Biochemist: The target is an archaeal MoaD/ThiS family protein: MDLFIQKFNQSLFYYSIGFMRIKVALYPEKNNSDLKIKSENATVLDVLTKLNIKPDTVIVMRDSKPIPVDDNINDGDKLKIIKVASGG

The starting nanobody, numbered sequentially, is: QVQLVESGGGLVQAGDSLRLSCAASGLTISNYVMGWFRQAPGREREFVASIISDDVQLYGTDSVKGRFAISRDNAKNTMYLQMNSLKPEDTAVYYCAASKSGAWTNEYDYWGQGTQVTVSS

A model of the two together, with the target as the first chain:
Amino acid sequence: MDLFIQKFNQSLFYYSIGFMRIKVALYPEKNNSDLKIKSENATVLDVLTKLNIKPDTVIVMRDSKPIPVDDNINDGDKLKIIKVASGG
Amino acid sequence: QVQLVESGGGLVQAGDSLRLSCAASGLTISNYVMGWFRQAPGREREFVASIISDDVQLYGTDSVKGRFAISRDNAKNTMYLQMNSLKPEDTAVYYCAASKSGAWTNEYDYWGQGTQVTVSS
């Protein structure tokens, strides 16, 4: 049985029920965000959807490597999202 | 008619705080990406912050992140910029803006007239 003491355990609650925190940086504008993403089946596409970014307009990088939009994301990931002229 | 009206600017001393407001009419801010920009004399307009949803915010430079916080009150149709630990370098005209579709700074369709923030040393 899952008992929630939500106000006092907000961080533990997020970890227990499947939220993760990731960092994103948008280029060329160098805008930054700390995002909370639901961990269940969380992908790069879910990140782009939260940012209201069309996936065919960007390249997403993790650890200096391009990753596909269906790749899974992990807690603590740092993503670079790079605008391209046509992704399509 | 869309109108964005900034308020809360003024003259303050370094280290002070200010809260800017952007009152919107003619659009519902929860349906838009709302943003703050600033322009200092002789410089290009620069991105400060945007709010895509209650949980998703973007910030321009590391020096702004951690000192400034963007928020909104959907019931009042008003966006805010809380500016803490102000520095003379923050002196600028601050503009609010609204975009139908994007996190990118070149996609903002509506702009306010601006509010002056002056930070003396």

Structural biologist: Every structure and binding outcome here comes from prediction rather than measurement.

Biochemist: The first trial pairs I29V, in CDR1, with V56T, in CDR2. I29 has no steady target contact, while V56 rests against target L35 and K50. How does binding strength respond?

Structural biologist: Predicted strength decreases, and no reliable pose emerges. A hydroxyl may suit that greasy contact poorly, but either mutation could be responsible.

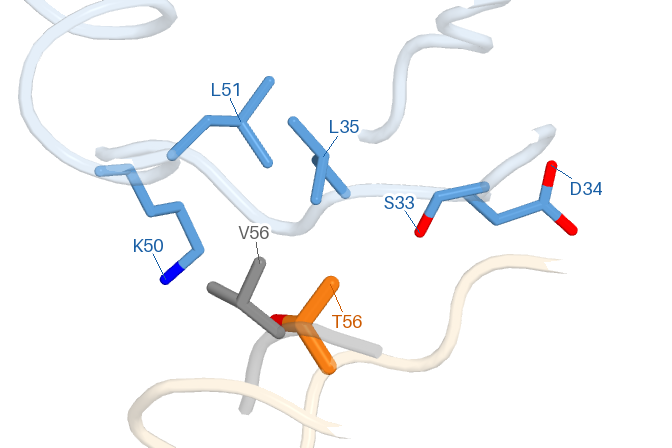
V56T near target L35 and K50, with the old side chain gray, the new one orange and target residues blue. Each close-up shows one of several predicted models, with close polar atoms joined by dashes; the discussion ignores those that don't recur across predictions.

Biochemist: What do L58Y and G102A do to affinity? L58, in CDR2, lies against target L26 and N31; G102, in CDR3, grazes target N52.

Structural biologist: They lower predicted affinity and leave the pose uncertain. Both add bulk, so crowding is possible at either site.

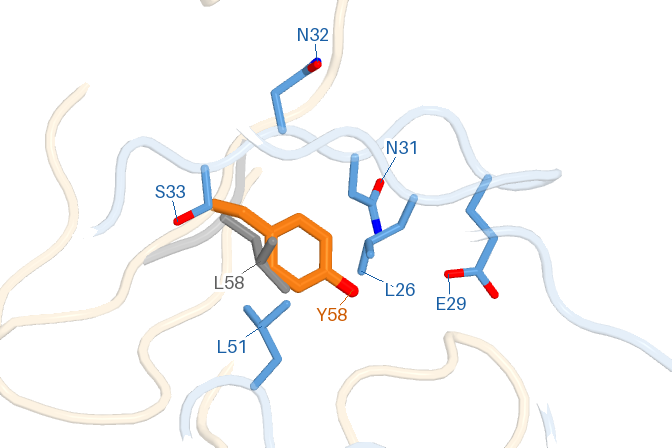
L58Y, overlaid on the earlier pose, near target L26 and N31.

Biochemist: V56F enlarges the residue touching target L35 and K50. Which binds more strongly, variant or template?

Structural biologist: The template, the best design so far, by a wide predicted margin. The variant finds no dependable pose; the ring is probably too large here.

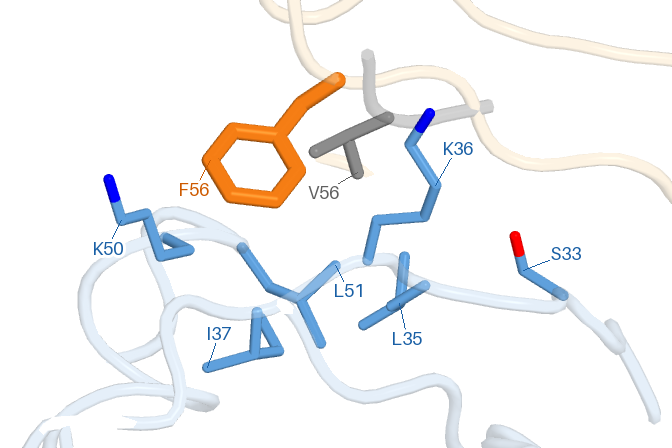
V56F beside target L35 and K50.

Biochemist: Y59, in CDR2, forms a backbone-to-backbone hydrogen bond with target N32. What is the impact of Y59K?

Structural biologist: Predicted binding strength increases greatly, making this the template. The backbone bond persists, and binder D55 gains a salt bridge to target K50, while binder L58 leaves target N31. Lysine adds no contact itself, so its benefit may be indirect.

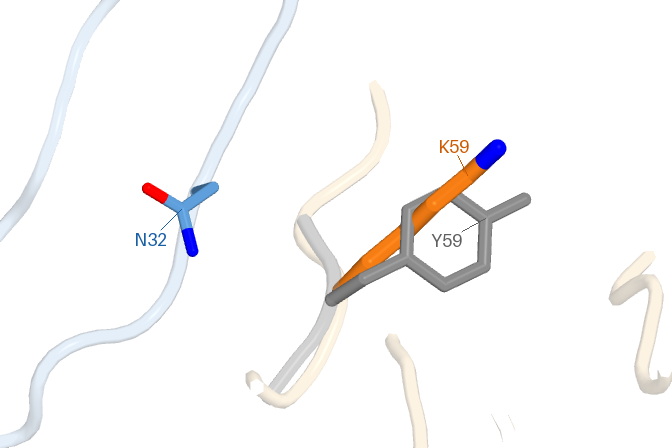
Y59K beside target N32.

Biochemist: A103, in CDR3, only brushes target L26, E29, L51, N52 and I53. What does A103P do to affinity?

Structural biologist: It raises predicted affinity and is carried forward. Proline settles against target I53. Binder L58 regains target N31, though binder T105 loses its packing against target E29. The ring plausibly stiffens the loop while supplying nonpolar surface.

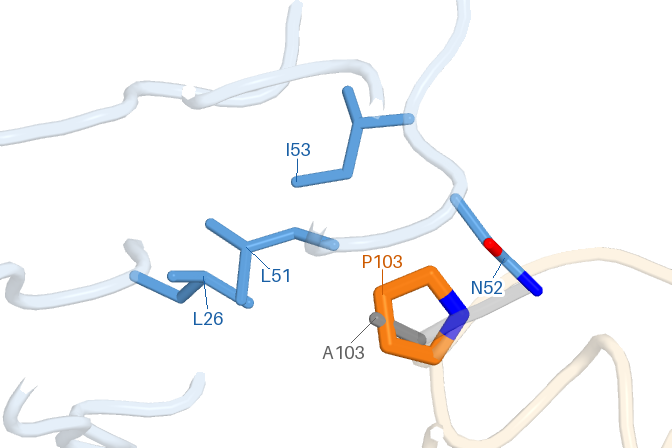
A103P near target L26 and I53.

Biochemist: How does W104F rank against the template? This CDR3 tryptophan contacts target L26, Y27, E29 and K83.

Structural biologist: The template is predicted to bind more strongly. Phenylalanine picks up target I53 and V58 but loses Y27, suggesting that the larger indole spans this patch better.

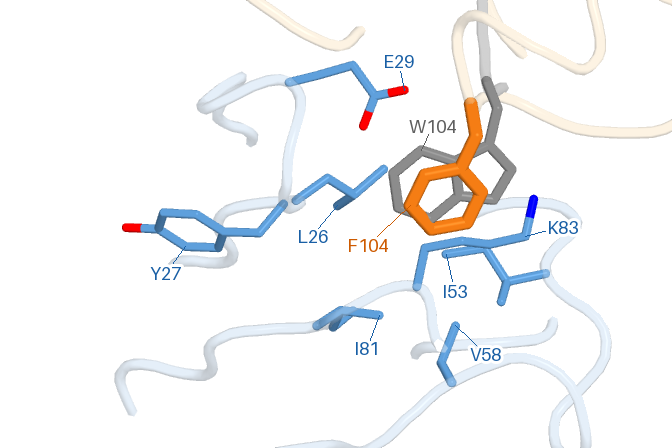
W104F among target L26, Y27, E29, I53, V58 and K83.

Biochemist: In CDR2, I52 touches target L51 and N52, and Q57 has a backbone hydrogen bond with target S33. How do I52V and Q57D affect binding strength?

Structural biologist: Computed strength decreases. The hydrogen bond survives, but valine reaches only L51, and binder W104 loses target Y27. This trial alone cannot separate the two mutations.

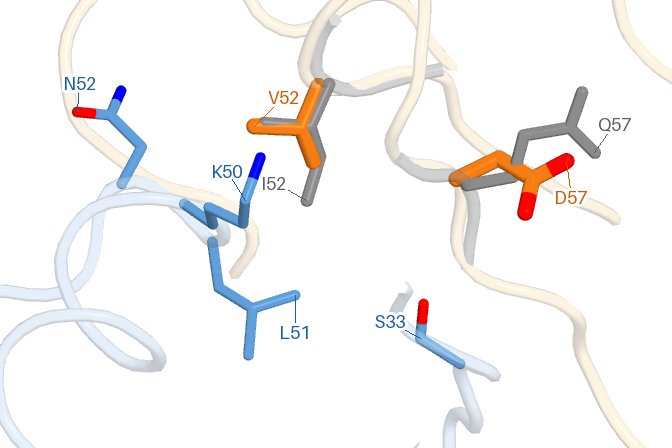
I52V and Q57D near target S33, L51 and N52.

Biochemist: Binder V33, in CDR1, just skims target N52. What does V33I do to affinity?

Structural biologist: Nothing meaningful in the prediction, so the template stands. Isoleucine meets target N52 as binder I52 lets go of it, apparently an even trade.

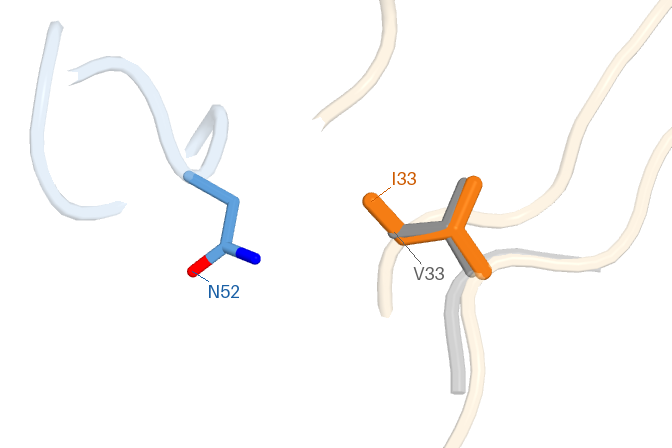
V33I beside target N52.

Biochemist: Q57 bonds to target S33, and L58 leans on target L26 and N31. Does Q57D with L58P outrank the template?

Structural biologist: The template is predicted to bind far more strongly. The pose shifts, and neither new residue keeps a steady contact. Despite fresh contacts with target K50 and N52, binder K59 loses its bond to target N32, and framework F47 leaves target N31. Proline may distort the CDR2 backbone, since Q57D previously kept its bond.

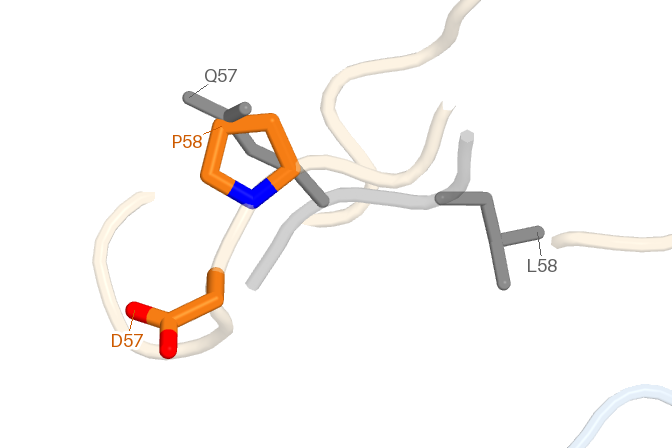
L58P and Q57D, with the old binder overlaid on the new pose.

Biochemist: D55, in CDR2, forms a salt bridge with target K50. What is the impact of D55E?

Structural biologist: Predicted binding strength is essentially unaffected, and we keep aspartate. Glutamate preserves the bridge, though binder I52 loses target N52. Either acid seems to reach the flexible lysine.

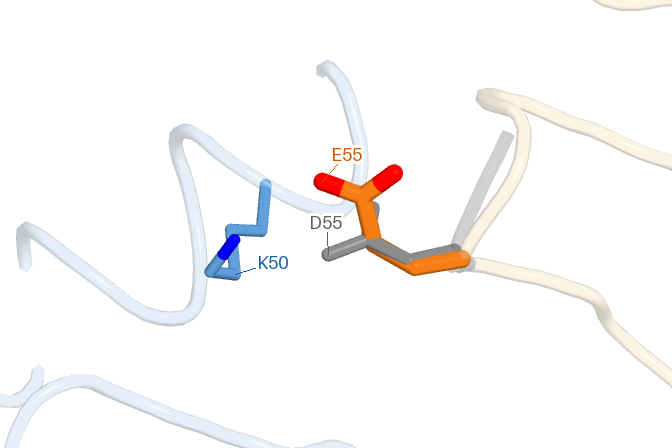
D55E beside target K50.

Biochemist: S101, in CDR3, makes a backbone hydrogen bond with target N52. What does S101A do to affinity?

Structural biologist: Modelled affinity holds steady, and serine stays. Alanine only grazes N52, so that bond appears dispensable.

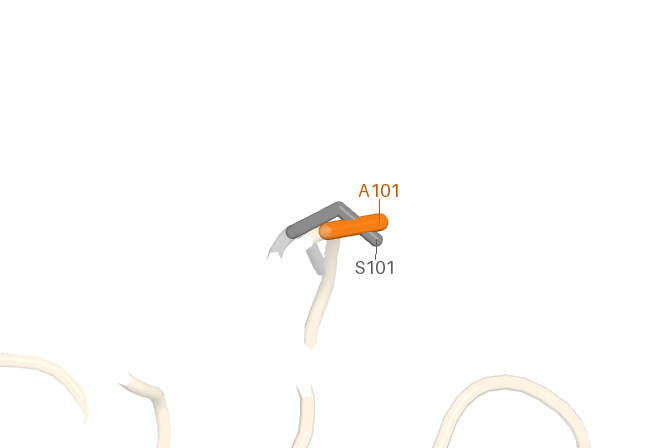
S101A in the binder.

Biochemist: I52 contacts target L51 and N52; W104 covers target L26, Y27, E29 and K83. How does I52V with W104Y rank?

Structural biologist: The template binds much more strongly in the prediction. Valine loses N52. Tyrosine gains target I53 and a hydrogen bond to target I81's backbone, and binder E107 bridges to target K83. Yet, like phenylalanine, tyrosine misses Y27, which may matter more.

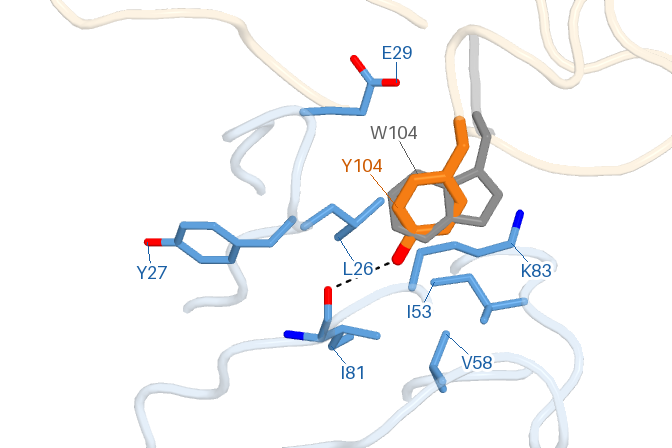
W104Y among target L26, Y27, E29, I81 and K83.

Biochemist: Q57 and K59 hold target S33 and N32 through backbone hydrogen bonds. How do Q57E and K59Y affect binding strength?

Structural biologist: Predicted strength decreases sharply. E57 now pairs with the backbone of target K36, and Y59 with that of target D34, suggesting that CDR2 slides along the target. Binder D55 loses its salt bridge. Undoing Y59K probably contributes, though Q57E may too.

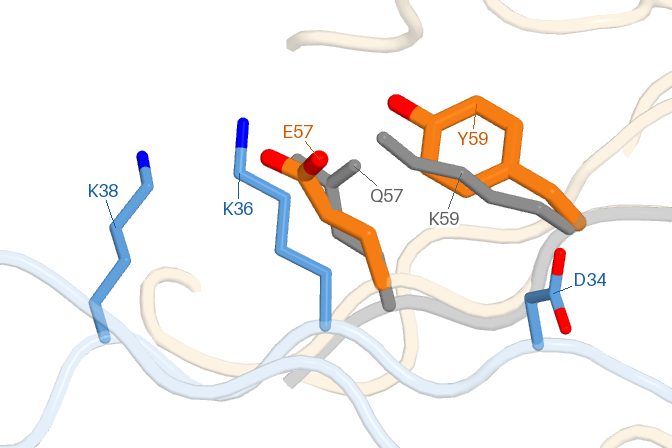
Q57E and K59Y near target D34 and K36, with the old binder overlaid on the new pose.

Biochemist: What does I52V alone do to affinity, given isoleucine's contacts with target L51 and N52?

Structural biologist: Predicted affinity hardly moves, and the template is unchanged. Valine keeps L51, which seems sufficient. That points to Q57D and W104Y as the likelier liabilities in the earlier pairs with I52V.

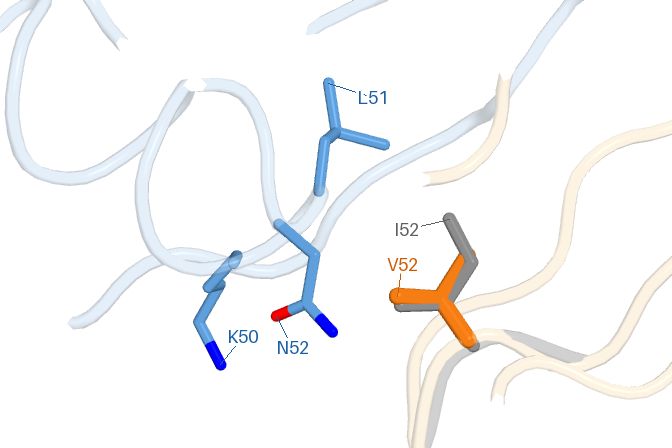
I52V near target L51 and N52.

Biochemist: L58 sits against target L26 and N31. Which binds more strongly, L58W or the template?

Structural biologist: The template, according to the prediction. Tryptophan adds target V24, N32, S33 and L51, but binder W104 loses target Y27 and E29, and binder S101 loses its hydrogen bond. The bulk may unsettle CDR3, so broader contact need not help.

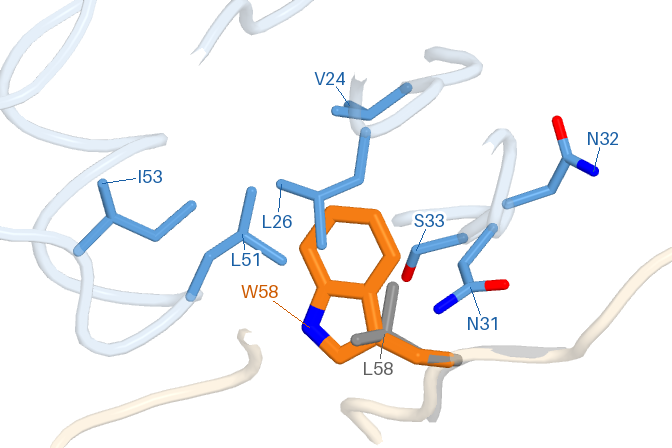
L58W among target V24, L26, N31, N32, S33 and L51.

Biochemist: In CDR3, T105 hydrogen-bonds to target E29 through backbone and side chain, and N106 hydrogen-bonds to target K83. What is the impact of T105N with N106D?

Structural biologist: Predicted binding strength increases, and both join the template. N105 keeps the backbone bond, nestles against E29 and adds a hydrogen bond to target N31. D106 forms a salt bridge with K83, despite lying near the like-charged E29. Either mutation, or both, could explain the gain.

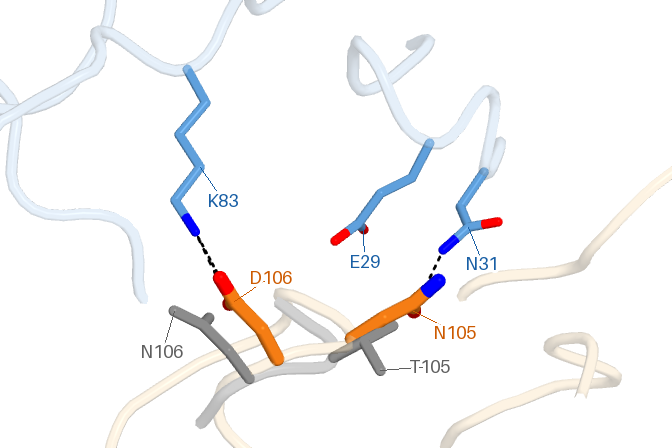
T105N and N106D near target E29, N31 and K83.

Biochemist: P103 now touches target L26, N52 and I53. What does P103K do to affinity?

Structural biologist: It lowers predicted affinity steeply, so proline stays. Lysine keeps N52 and I53 and hydrogen-bonds to N52's backbone, but loses L26. The likely costs are a looser loop and a charge beside nonpolar residues.

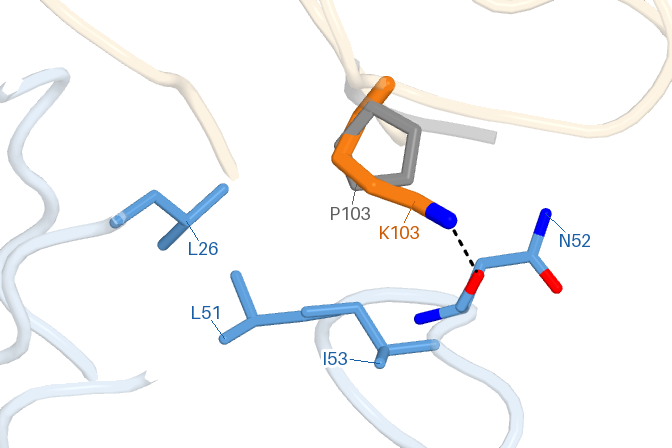
P103K near target L26, N52 and I53.

Biochemist: Which design is best overall?

Structural biologist: The one carrying Y59K, A103P, T105N and N106D. Its modelled interface is confident, and it is predicted to bind far more strongly than the starting nanobody: QVQLVESGGGLVQAGDSLRLSCAASGLTISNYVMGWFRQAPGREREFVASIISDDVQLKGTDSVKGRFAISRDNAKNTMYLQMNSLKPEDTAVYYCAASKSGPWNDEYDYWGQGTQVTVSS

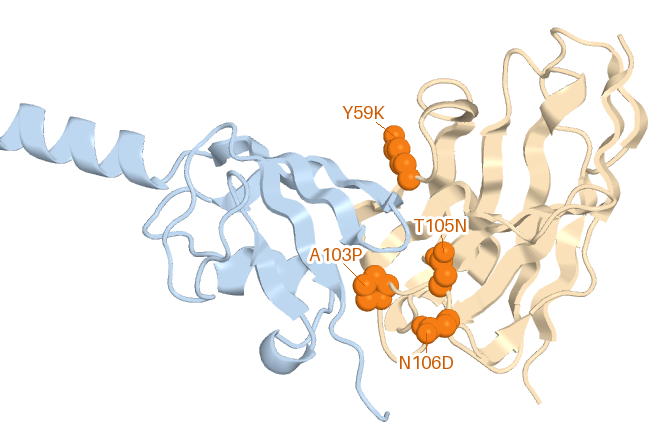
The final complex, with the target pale blue, the binder pale orange and side chains that differ from the start as orange spheres.

Biochemist: What does this target want from a binder?

Structural biologist: In CDR2, the predictions favor backbone hydrogen bonds from binder positions 57 and 59 to target S33 and N32, with glutamine at 57 and lysine at 59. They favor modest aliphatic side chains nearby: isoleucine or valine at 52 against target L51, valine at 56 against target L35, and leucine at 58 against target L26. Either acid at 55 can pair with target K50.

In CDR3, they favor proline at 103 against target I53 and tryptophan at 104, spanning target L26, Y27, E29 and K83. Asparagine at 105 and aspartate at 106, tried only together, suit the polar patch of target E29, N31 and K83. Binder positions 33 and 101 tolerate the small changes tried.

The predictions argue against aromatic bulk at binder positions 56 and 58, lysine at 103 and smaller rings at 104. Acids at 57 and proline at 58 also look unfavorable, though each appears only alongside another mutation.